Client: The target is a heavy-metal-associated domain-containing protein from Pseudomonadota: MTDGAENKVTLKVEGMTCGHCVGRVQKALDAAPGVISAKVDLDSGTAEISYGAETDIAKLAEIVTESGYPAQAA

The starting antibody Fv, numbered sequentially along each chain, is: VH: EVQLVQSGPELKKPGASVKVSCKASGYDSTLGDINWVRQAPGQGLEWMGWINDRTGKPTYADDFKGRFVFSLDTSVSTAYLQISSLKAEDTAVYYCERLDPEGNWGQGTLVTVSS VL: DIQVTQSPSSLSASVGDRVTITCITSTDIKDFLNWYQQKPGKVPKLLISGASTLQPGVPSRFSGSGSGTDFTLTISSLQPEDVATYYCLQVYDLTDTFGQGTKVEIK

Structure prediction before any mutation:
Amino acid sequence: MTDGAENKVTLKVEGMTCGHCVGRVQKALDAAPGVISAKVDLDSGTAEISYGAETDIAKLAEIVTESGYPAQAA
Amino acid sequence: EVQLVQSGPELKKPGASVKVSCKASGYDSTLGDINWVRQAPGQGLEWMGWINDRTGKPTYADDFKGRFVFSLDTSVSTAYLQISSLKAEDTAVYYCERLDPEGNWGQGTLVTVSS
Amino acid sequence: DIQVTQSPSSLSASVGDRVTITCITSTDIKDFLNWYQQKPGKVPKLLISGASTLQPGVPSRFSGSGSGTDFTLTISSLQPEDVATYYCLQVYDLTDTFGQGTKVEIK
Repeated sequence: MTDGAENKVTLKVEGMTCGHCVGRVQKALDAAPGVISAKVDLDSGTAEISYGAETDIAKLAEIVTESGYPAQAA
Repeated sequence: EVQLVQSGPELKKPGASVKVSCKASGYDSTLGDINWVRQAPGQGLEWMGWINDRTGKPTYADDFKGRFVFSLDTSVSTAYLQISSLKAEDTAVYYCERLDPEGNWGQGTLVTVSS
Repeated sequence: DIQVTQSPSSLSASVGDRVTITCITSTDIKDFLNWYQQKPGKVPKLLISGASTLQPGVPSRFSGSGSGTDFTLTISSLQPEDVATYYCLQVYDLTDTFGQGTKVEIK
């Protein structure tokens, strides 16, 4: 039953240079279907995401990129 | 340190247009993402919106959707705020703030709209 | 847009007093709240980011606390140079929202 299990990914997020940028990315991930939890970190330029079966890494990267900050799996 | 230098004060009549510039200068004068903030005389700060330096995409607060247009020219490290169909209530100091990191403000541009 | 209610609108206190300013948001913004100081005739200055992170060069008498919807800026011992208007700014959404401001004076 891996579909109900928690999956994890770390995205590298480009262009986050301030807390304001982090808030935008954090809000986008908090609102995304299938995201269980997300932690966006300014200093490392990353988003650590736990997610379920409703989404996948490519969709998560796209959501962050469309918020204005290009992202890809680390 | 990057400095933001804004264009000088403007005196306009109702119905006119104005374009405020915000130029990044200094050692490494990349523009960065730019907030625009308004402060009417004797009043508090109003967040107007921001423009993404990487995509050029502006975002506006609800009260500033319409007559207010943000743009940039990255070749000269400059952001612009254009206000059309000026009203007396647009009289204010307009600030730009660089978001790389937060806290780097231009000196402000007074726009006065009077008949 | 997220609504932000700041209180009080003004206060007057003596040098050495503890001063507390509050911001309440219409929705959970986690810790994505900044505090700014604007002295008369000056541009605003960022004091605190992320609800509680003191910016370099800001005196340690300033502190921020709170998360979710309730946030507080505290000046542990008010000094004459702290005469200013203080603003909170929510930075969780694509659009930001300033509080109405709190004017702090020495009596």

Consultant: All structures and outcomes here are a model's predictions, plausible but unconfirmed by measurement.

Client: What does H:R54I/L:F32N do? Heavy-chain H:R54 forms a salt bridge with target E14, and light-chain L:F32 rests on target V22, G23 and Q26.

Consultant: Predicted binding is much weaker, and the model finds no reliable pose. Losing either the charge pair or the ring's cover over the helix could be responsible.

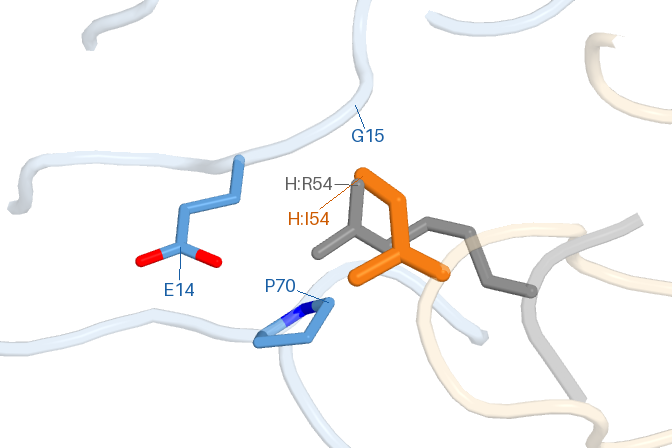
H:R54I near target E14, G15 and P70, with old side chains gray, new ones orange and the target blue. Only one of the repeated predictions is pictured each time, with dashes for its possible hydrogen bonds; a bond that most other predictions lack is treated as absent in the text.

Client: And H:N35F? The asparagine only grazes target H20 and R24.

Consultant: It is expected to hurt badly, leaving the binding mode uncertain. There is probably no room for a ring here.

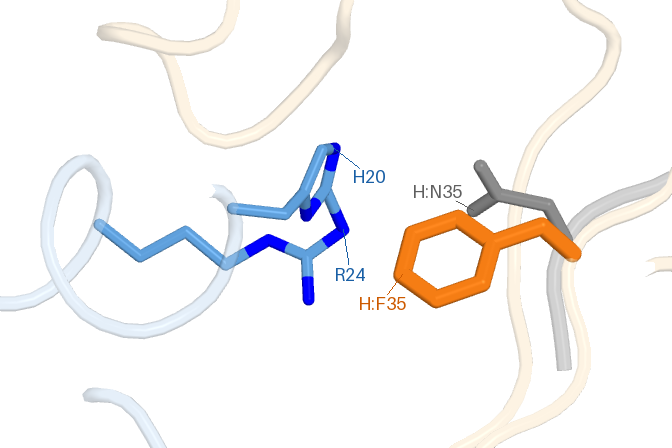
H:N35F, overlaid on the earlier pose, with target H20 and R24.

Client: In L:V91I/L:L94Q, the valine sits against target H20 and the leucine against R24. How does that fare?

Consultant: Predicted binding is much stronger, making this the running best. L:I91 reaches target G19 as well as H20, L:Q94 hydrogen-bonds to the S67 backbone, and H:L99 gains contact with C18. A snugger fit and a new polar anchor may both contribute.

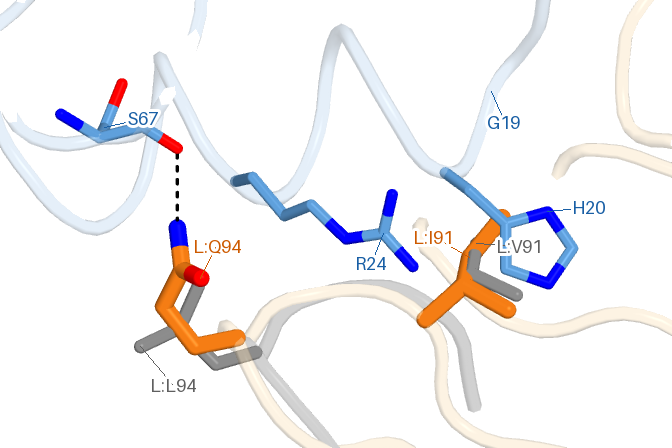
L:V91I/L:L94Q with target G19, H20, R24 and S67.

Client: From there, what about L:Y92H/L:D96N? L:Y92 lies against target Q26 and K27 and hydrogen-bonds to D30, while L:D96 hydrogen-bonds to H20.

Consultant: The pair is expected to hurt greatly, and no dependable pose emerges. Histidine may fall short of D30, and neutral asparagine may hold H20 less well.

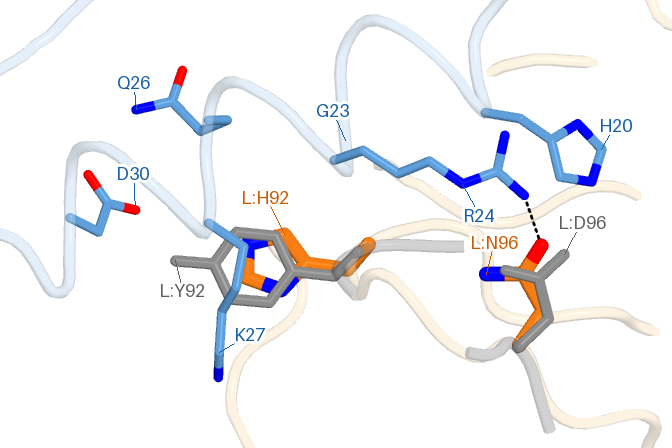
L:Y92H/L:D96N with target H20, Q26, K27 and D30.

Client: How about H:D33G/L:K30M? H:D33 hydrogen-bonds to target Y69, and L:K30 touches Q26 and pairs with D30.

Consultant: Predicted binding is far weaker, with no convincing placement. Neither replacement can make the original polar link, which may explain it.

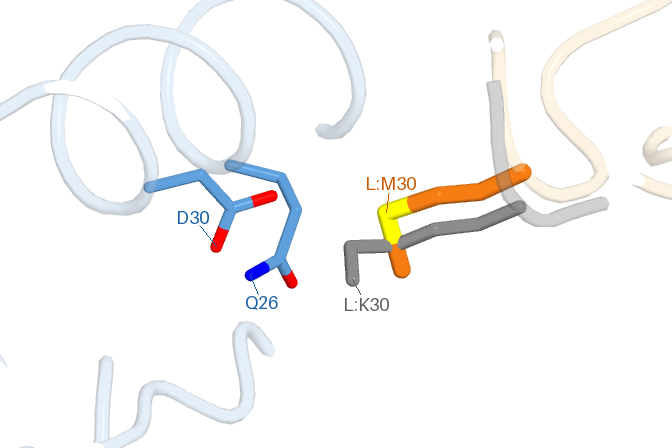
L:K30M with target Q26 and D30.

Client: What of H:R54K/L:Y92L? In the running best, H:R54 hydrogen-bonds to the target's G68 backbone and touches Y69; L:Y92 still meets Q26, K27 and D30.

Consultant: Expect this to hurt a great deal; the pose is unresolved. Lysine keeps the charge but lacks arginine's flat hydrogen-bonding group, and leucine has no hydroxyl for D30. Either could matter.

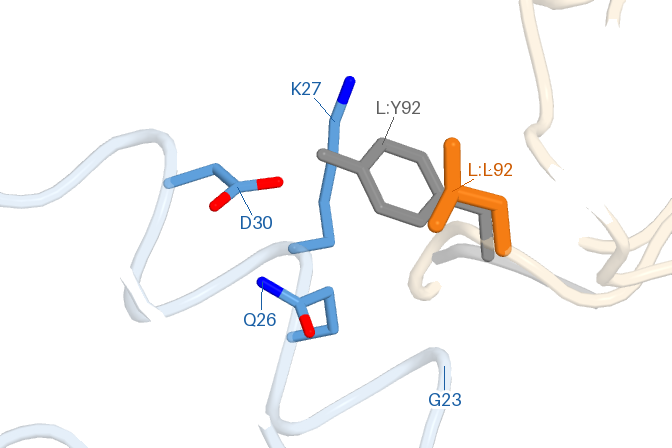
L:Y92L with target G23, Q26, K27 and D30.

Client: Suppose L:Y92R/L:D96N replaces the residues bonded to target D30 and H20?

Consultant: Predicted binding is much weaker, without a trustworthy pose. Arginine could in principle pair with D30, but might be repelled by K27, and L:D96N may be costly itself.

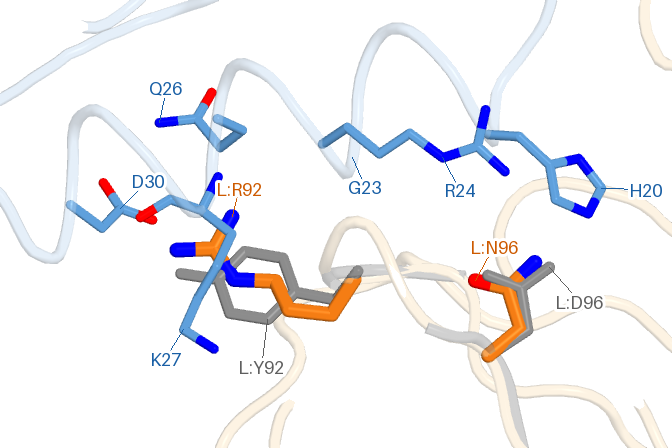
L:Y92R/L:D96N, overlaid on the earlier pose, with target H20, K27 and D30.

Client: And H:E102P/L:I91F? H:E102 touches target C18 and hydrogen-bonds to H20, while L:I91 covers G19 and H20.

Consultant: These edits are expected to hurt severely, and the model cannot settle on a complex. Proline may distort the heavy-chain loop, or phenylalanine may crowd the target's helix.

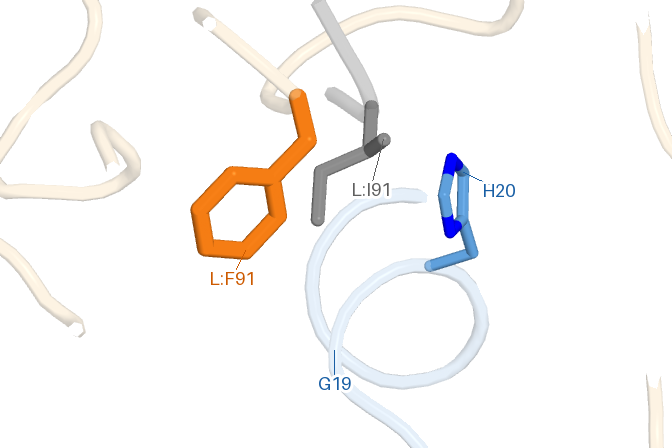
L:I91F with target G19 and H20.

Client: What happens with H:P101K? The proline just brushes target T17.

Consultant: Predicted binding is weaker. H:K101 makes a backbone hydrogen bond with target T17, touches L42 and forms a salt bridge with D43, and L:Q94 picks up R24. However, H:E102 lets go of H20, a loss that perhaps outweighs those gains.

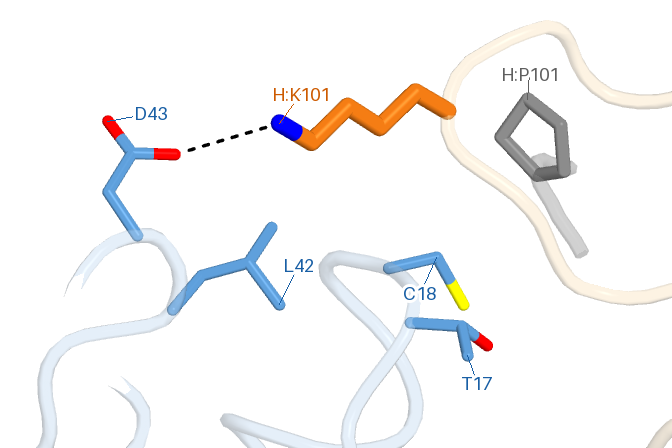
H:P101K with target T17, C18, L42 and D43.

Client: What about L:Y92L/L:D96V, at the tyrosine on target Q26, K27 and D30 and the aspartate on H20?

Consultant: It should hurt heavily, and no clear pose results. Neither nonpolar side chain can hydrogen-bond to D30 or H20, a plausible cause.

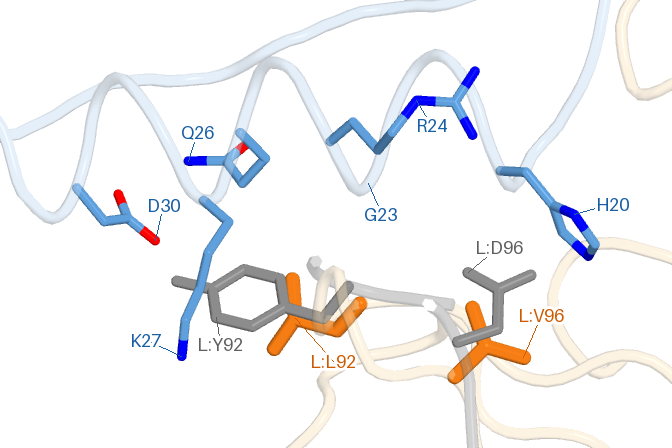
L:Y92L/L:D96V with target H20, Q26, K27 and D30.

Client: How does L:I91T/L:Q94W do? L:I91 contacts target G19 and H20, and L:Q94 bonds to the S67 backbone.

Consultant: Predicted binding is far weaker. L:T91 keeps only H20, and L:W94 leans on R24 and S67 without the hydrogen bond. L:D93 and L:D96 pack more against K27 and H20, but H:L99 and H:D100 lose T17, and H:L99 loses C18, suggesting that the binder shifts.

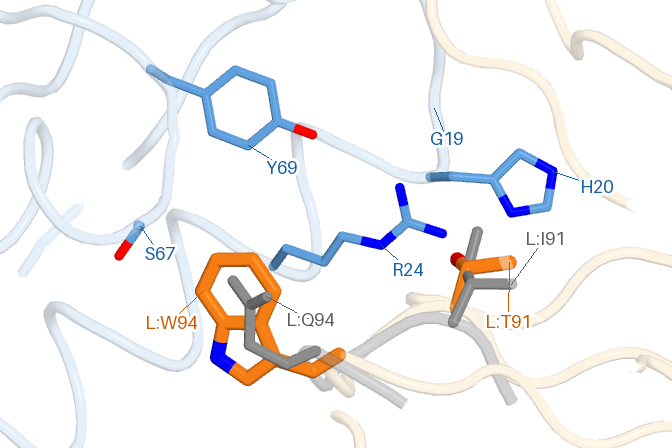
L:I91T/L:Q94W with target G19, H20, R24 and S67.

Client: And H:L99E/L:Q94L? H:L99 touches target C18 and H20 and bonds through its backbone to T17, while L:Q94 holds S67.

Consultant: This is expected to hurt a lot. H:E99 stays on H20 and gains a salt bridge to R24, but loses T17 and C18. L:L94 merely rests on R24 and S67, and H:D33 loses its bond to Y69. One charge pair apparently cannot repay several lost anchors.

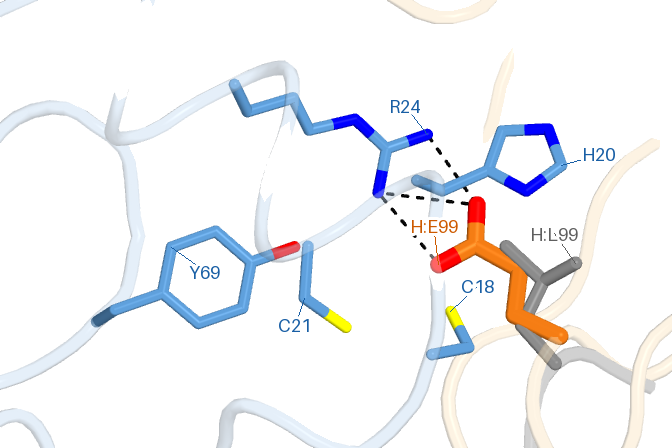
H:L99E with target C18, H20, C21, R24 and Y69.

Client: What about H:P101K/L:D93G? The proline skims target T17, and L:D93 forms a salt bridge with K27.

Consultant: Predicted binding is stronger, and this becomes the running best. H:K101 bonds to T17 and D43, and L:G93 makes a backbone-to-backbone hydrogen bond with G23, although H:D100 loses T17 and H:E102 loses C18 and its bond to H20. Since H:P101K alone is unfavorable, L:D93G seems to tip the balance, perhaps by letting the loop approach the helix. Whether it helps without the lysine is unknown.

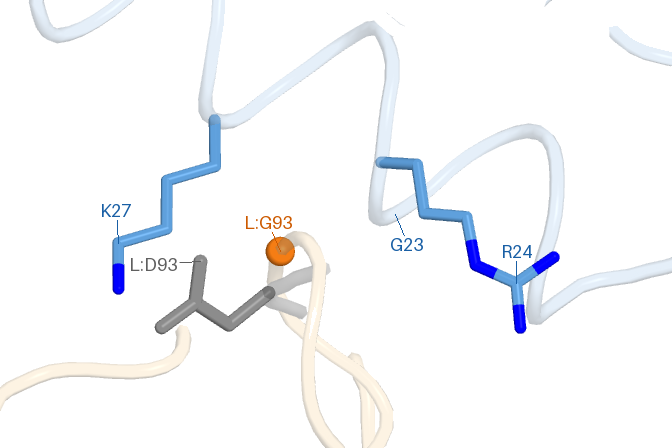
L:D93G with target G23, R24 and K27.

Client: Building on that, what does H:G32L do? The glycine has no lasting contact with the target.

Consultant: It is expected to help, and joins the running best. H:L32 settles against target T17, probably adding nonpolar contact with the threonine's methyl group.

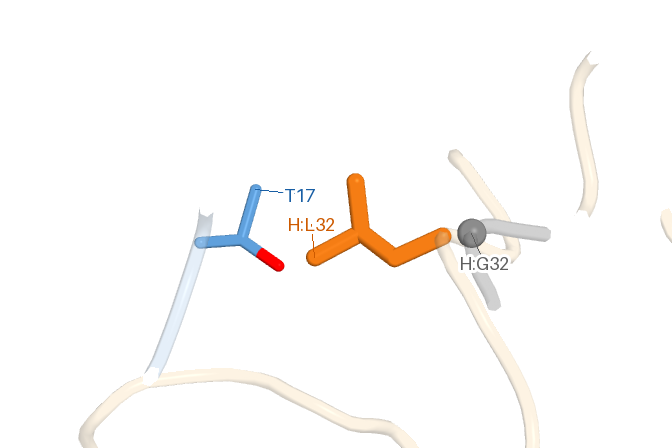
H:G32L with target T17.

Client: And L:F32Y/L:I91F? L:F32 covers target V22, G23 and Q26, and L:I91 covers G19 and H20.

Consultant: Predicted binding is much weaker, though both replacements keep those partners. H:N52 loses its bond to G68 and H:K101 leaves L42, while H:N35 gains a bond to R24 and H:R54 touches G15. The extra bulk may displace the heavy chain.

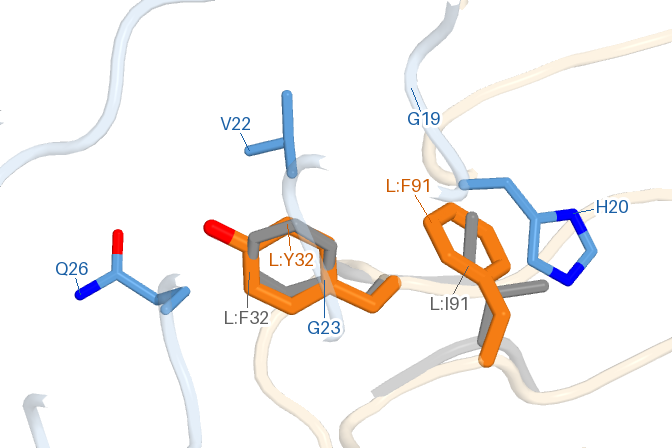
L:F32Y/L:I91F with target G19, H20, V22, G23 and Q26.

Client: What of H:L99F, where leucine meets target C18 and H20 and its backbone bonds to T17?

Consultant: It is expected to hurt greatly. H:F99 keeps those contacts and adds C21 and R24, and H:D33 packs against Y69. The contacts do not explain the loss; the ring may fit only with strain.

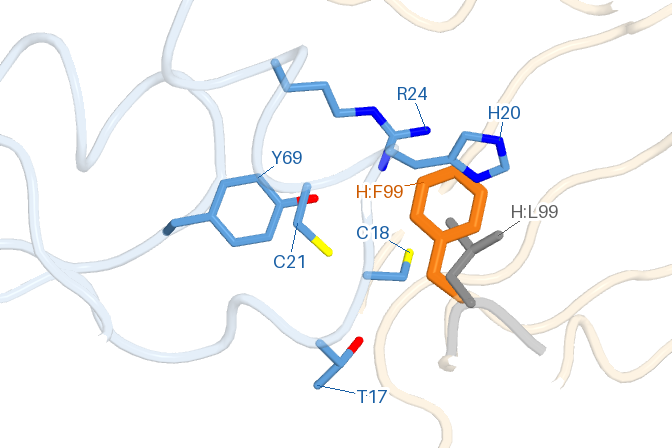
H:L99F with target T17, C18, H20, C21, R24 and Y69.

Client: Which design is best overall?

Consultant: The one carrying H:G32L/H:P101K/L:V91I/L:D93G/L:L94Q, with a confidently modelled interface and predicted binding much stronger than at the start: VH: EVQLVQSGPELKKPGASVKVSCKASGYDSTLLDINWVRQAPGQGLEWMGWINDRTGKPTYADDFKGRFVFSLDTSVSTAYLQISSLKAEDTAVYYCERLDKEGNWGQGTLVTVSS VL: DIQVTQSPSSLSASVGDRVTITCITSTDIKDFLNWYQQKPGKVPKLLISGASTLQPGVPSRFSGSGSGTDFTLTISSLQPEDVATYYCLQIYGQTDTFGQGTKVEIK

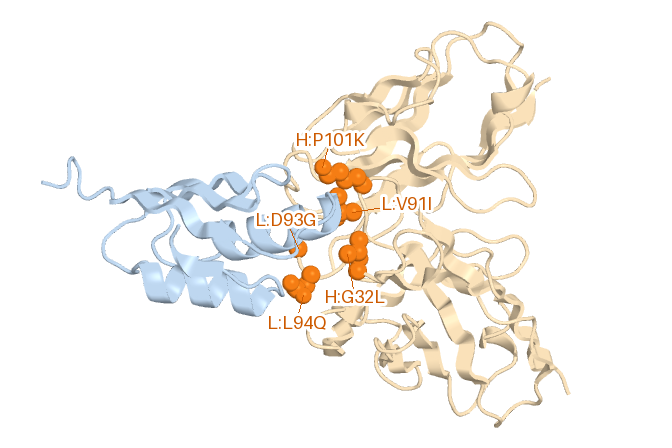
The final complex, with the target pale blue, the binder pale orange and side chains differing from the start as orange spheres.

Client: So what does this target want?

Consultant: Around target T17 to H20, the predictions favor medium-sized aliphatic side chains: H:L32, H:L99 and L:I91, with L:D96 hydrogen-bonding to H20. Along the helix, they favor the rings of L:F32 on V22, G23 and Q26, H:W50 on R24, and L:Y92 on Q26 and K27. Target D30 takes a hydroxyl from L:Y92 and a positive charge from L:K30.

Target S67 to Y69 suit polar partners: L:Q94, H:N52 and H:R54 for the backbone, and H:D33 for Y69. H:K101 reaches target D43, but is favored only alongside L:G93, whose backbone meets G23.

Avoid phenylalanine at H:35, H:99 and probably L:91, and be wary of replacing L:Y92 or L:D96, though the evidence at those light-chain positions comes from paired edits. Added contacts or salt bridges alone do not ensure stronger predicted binding.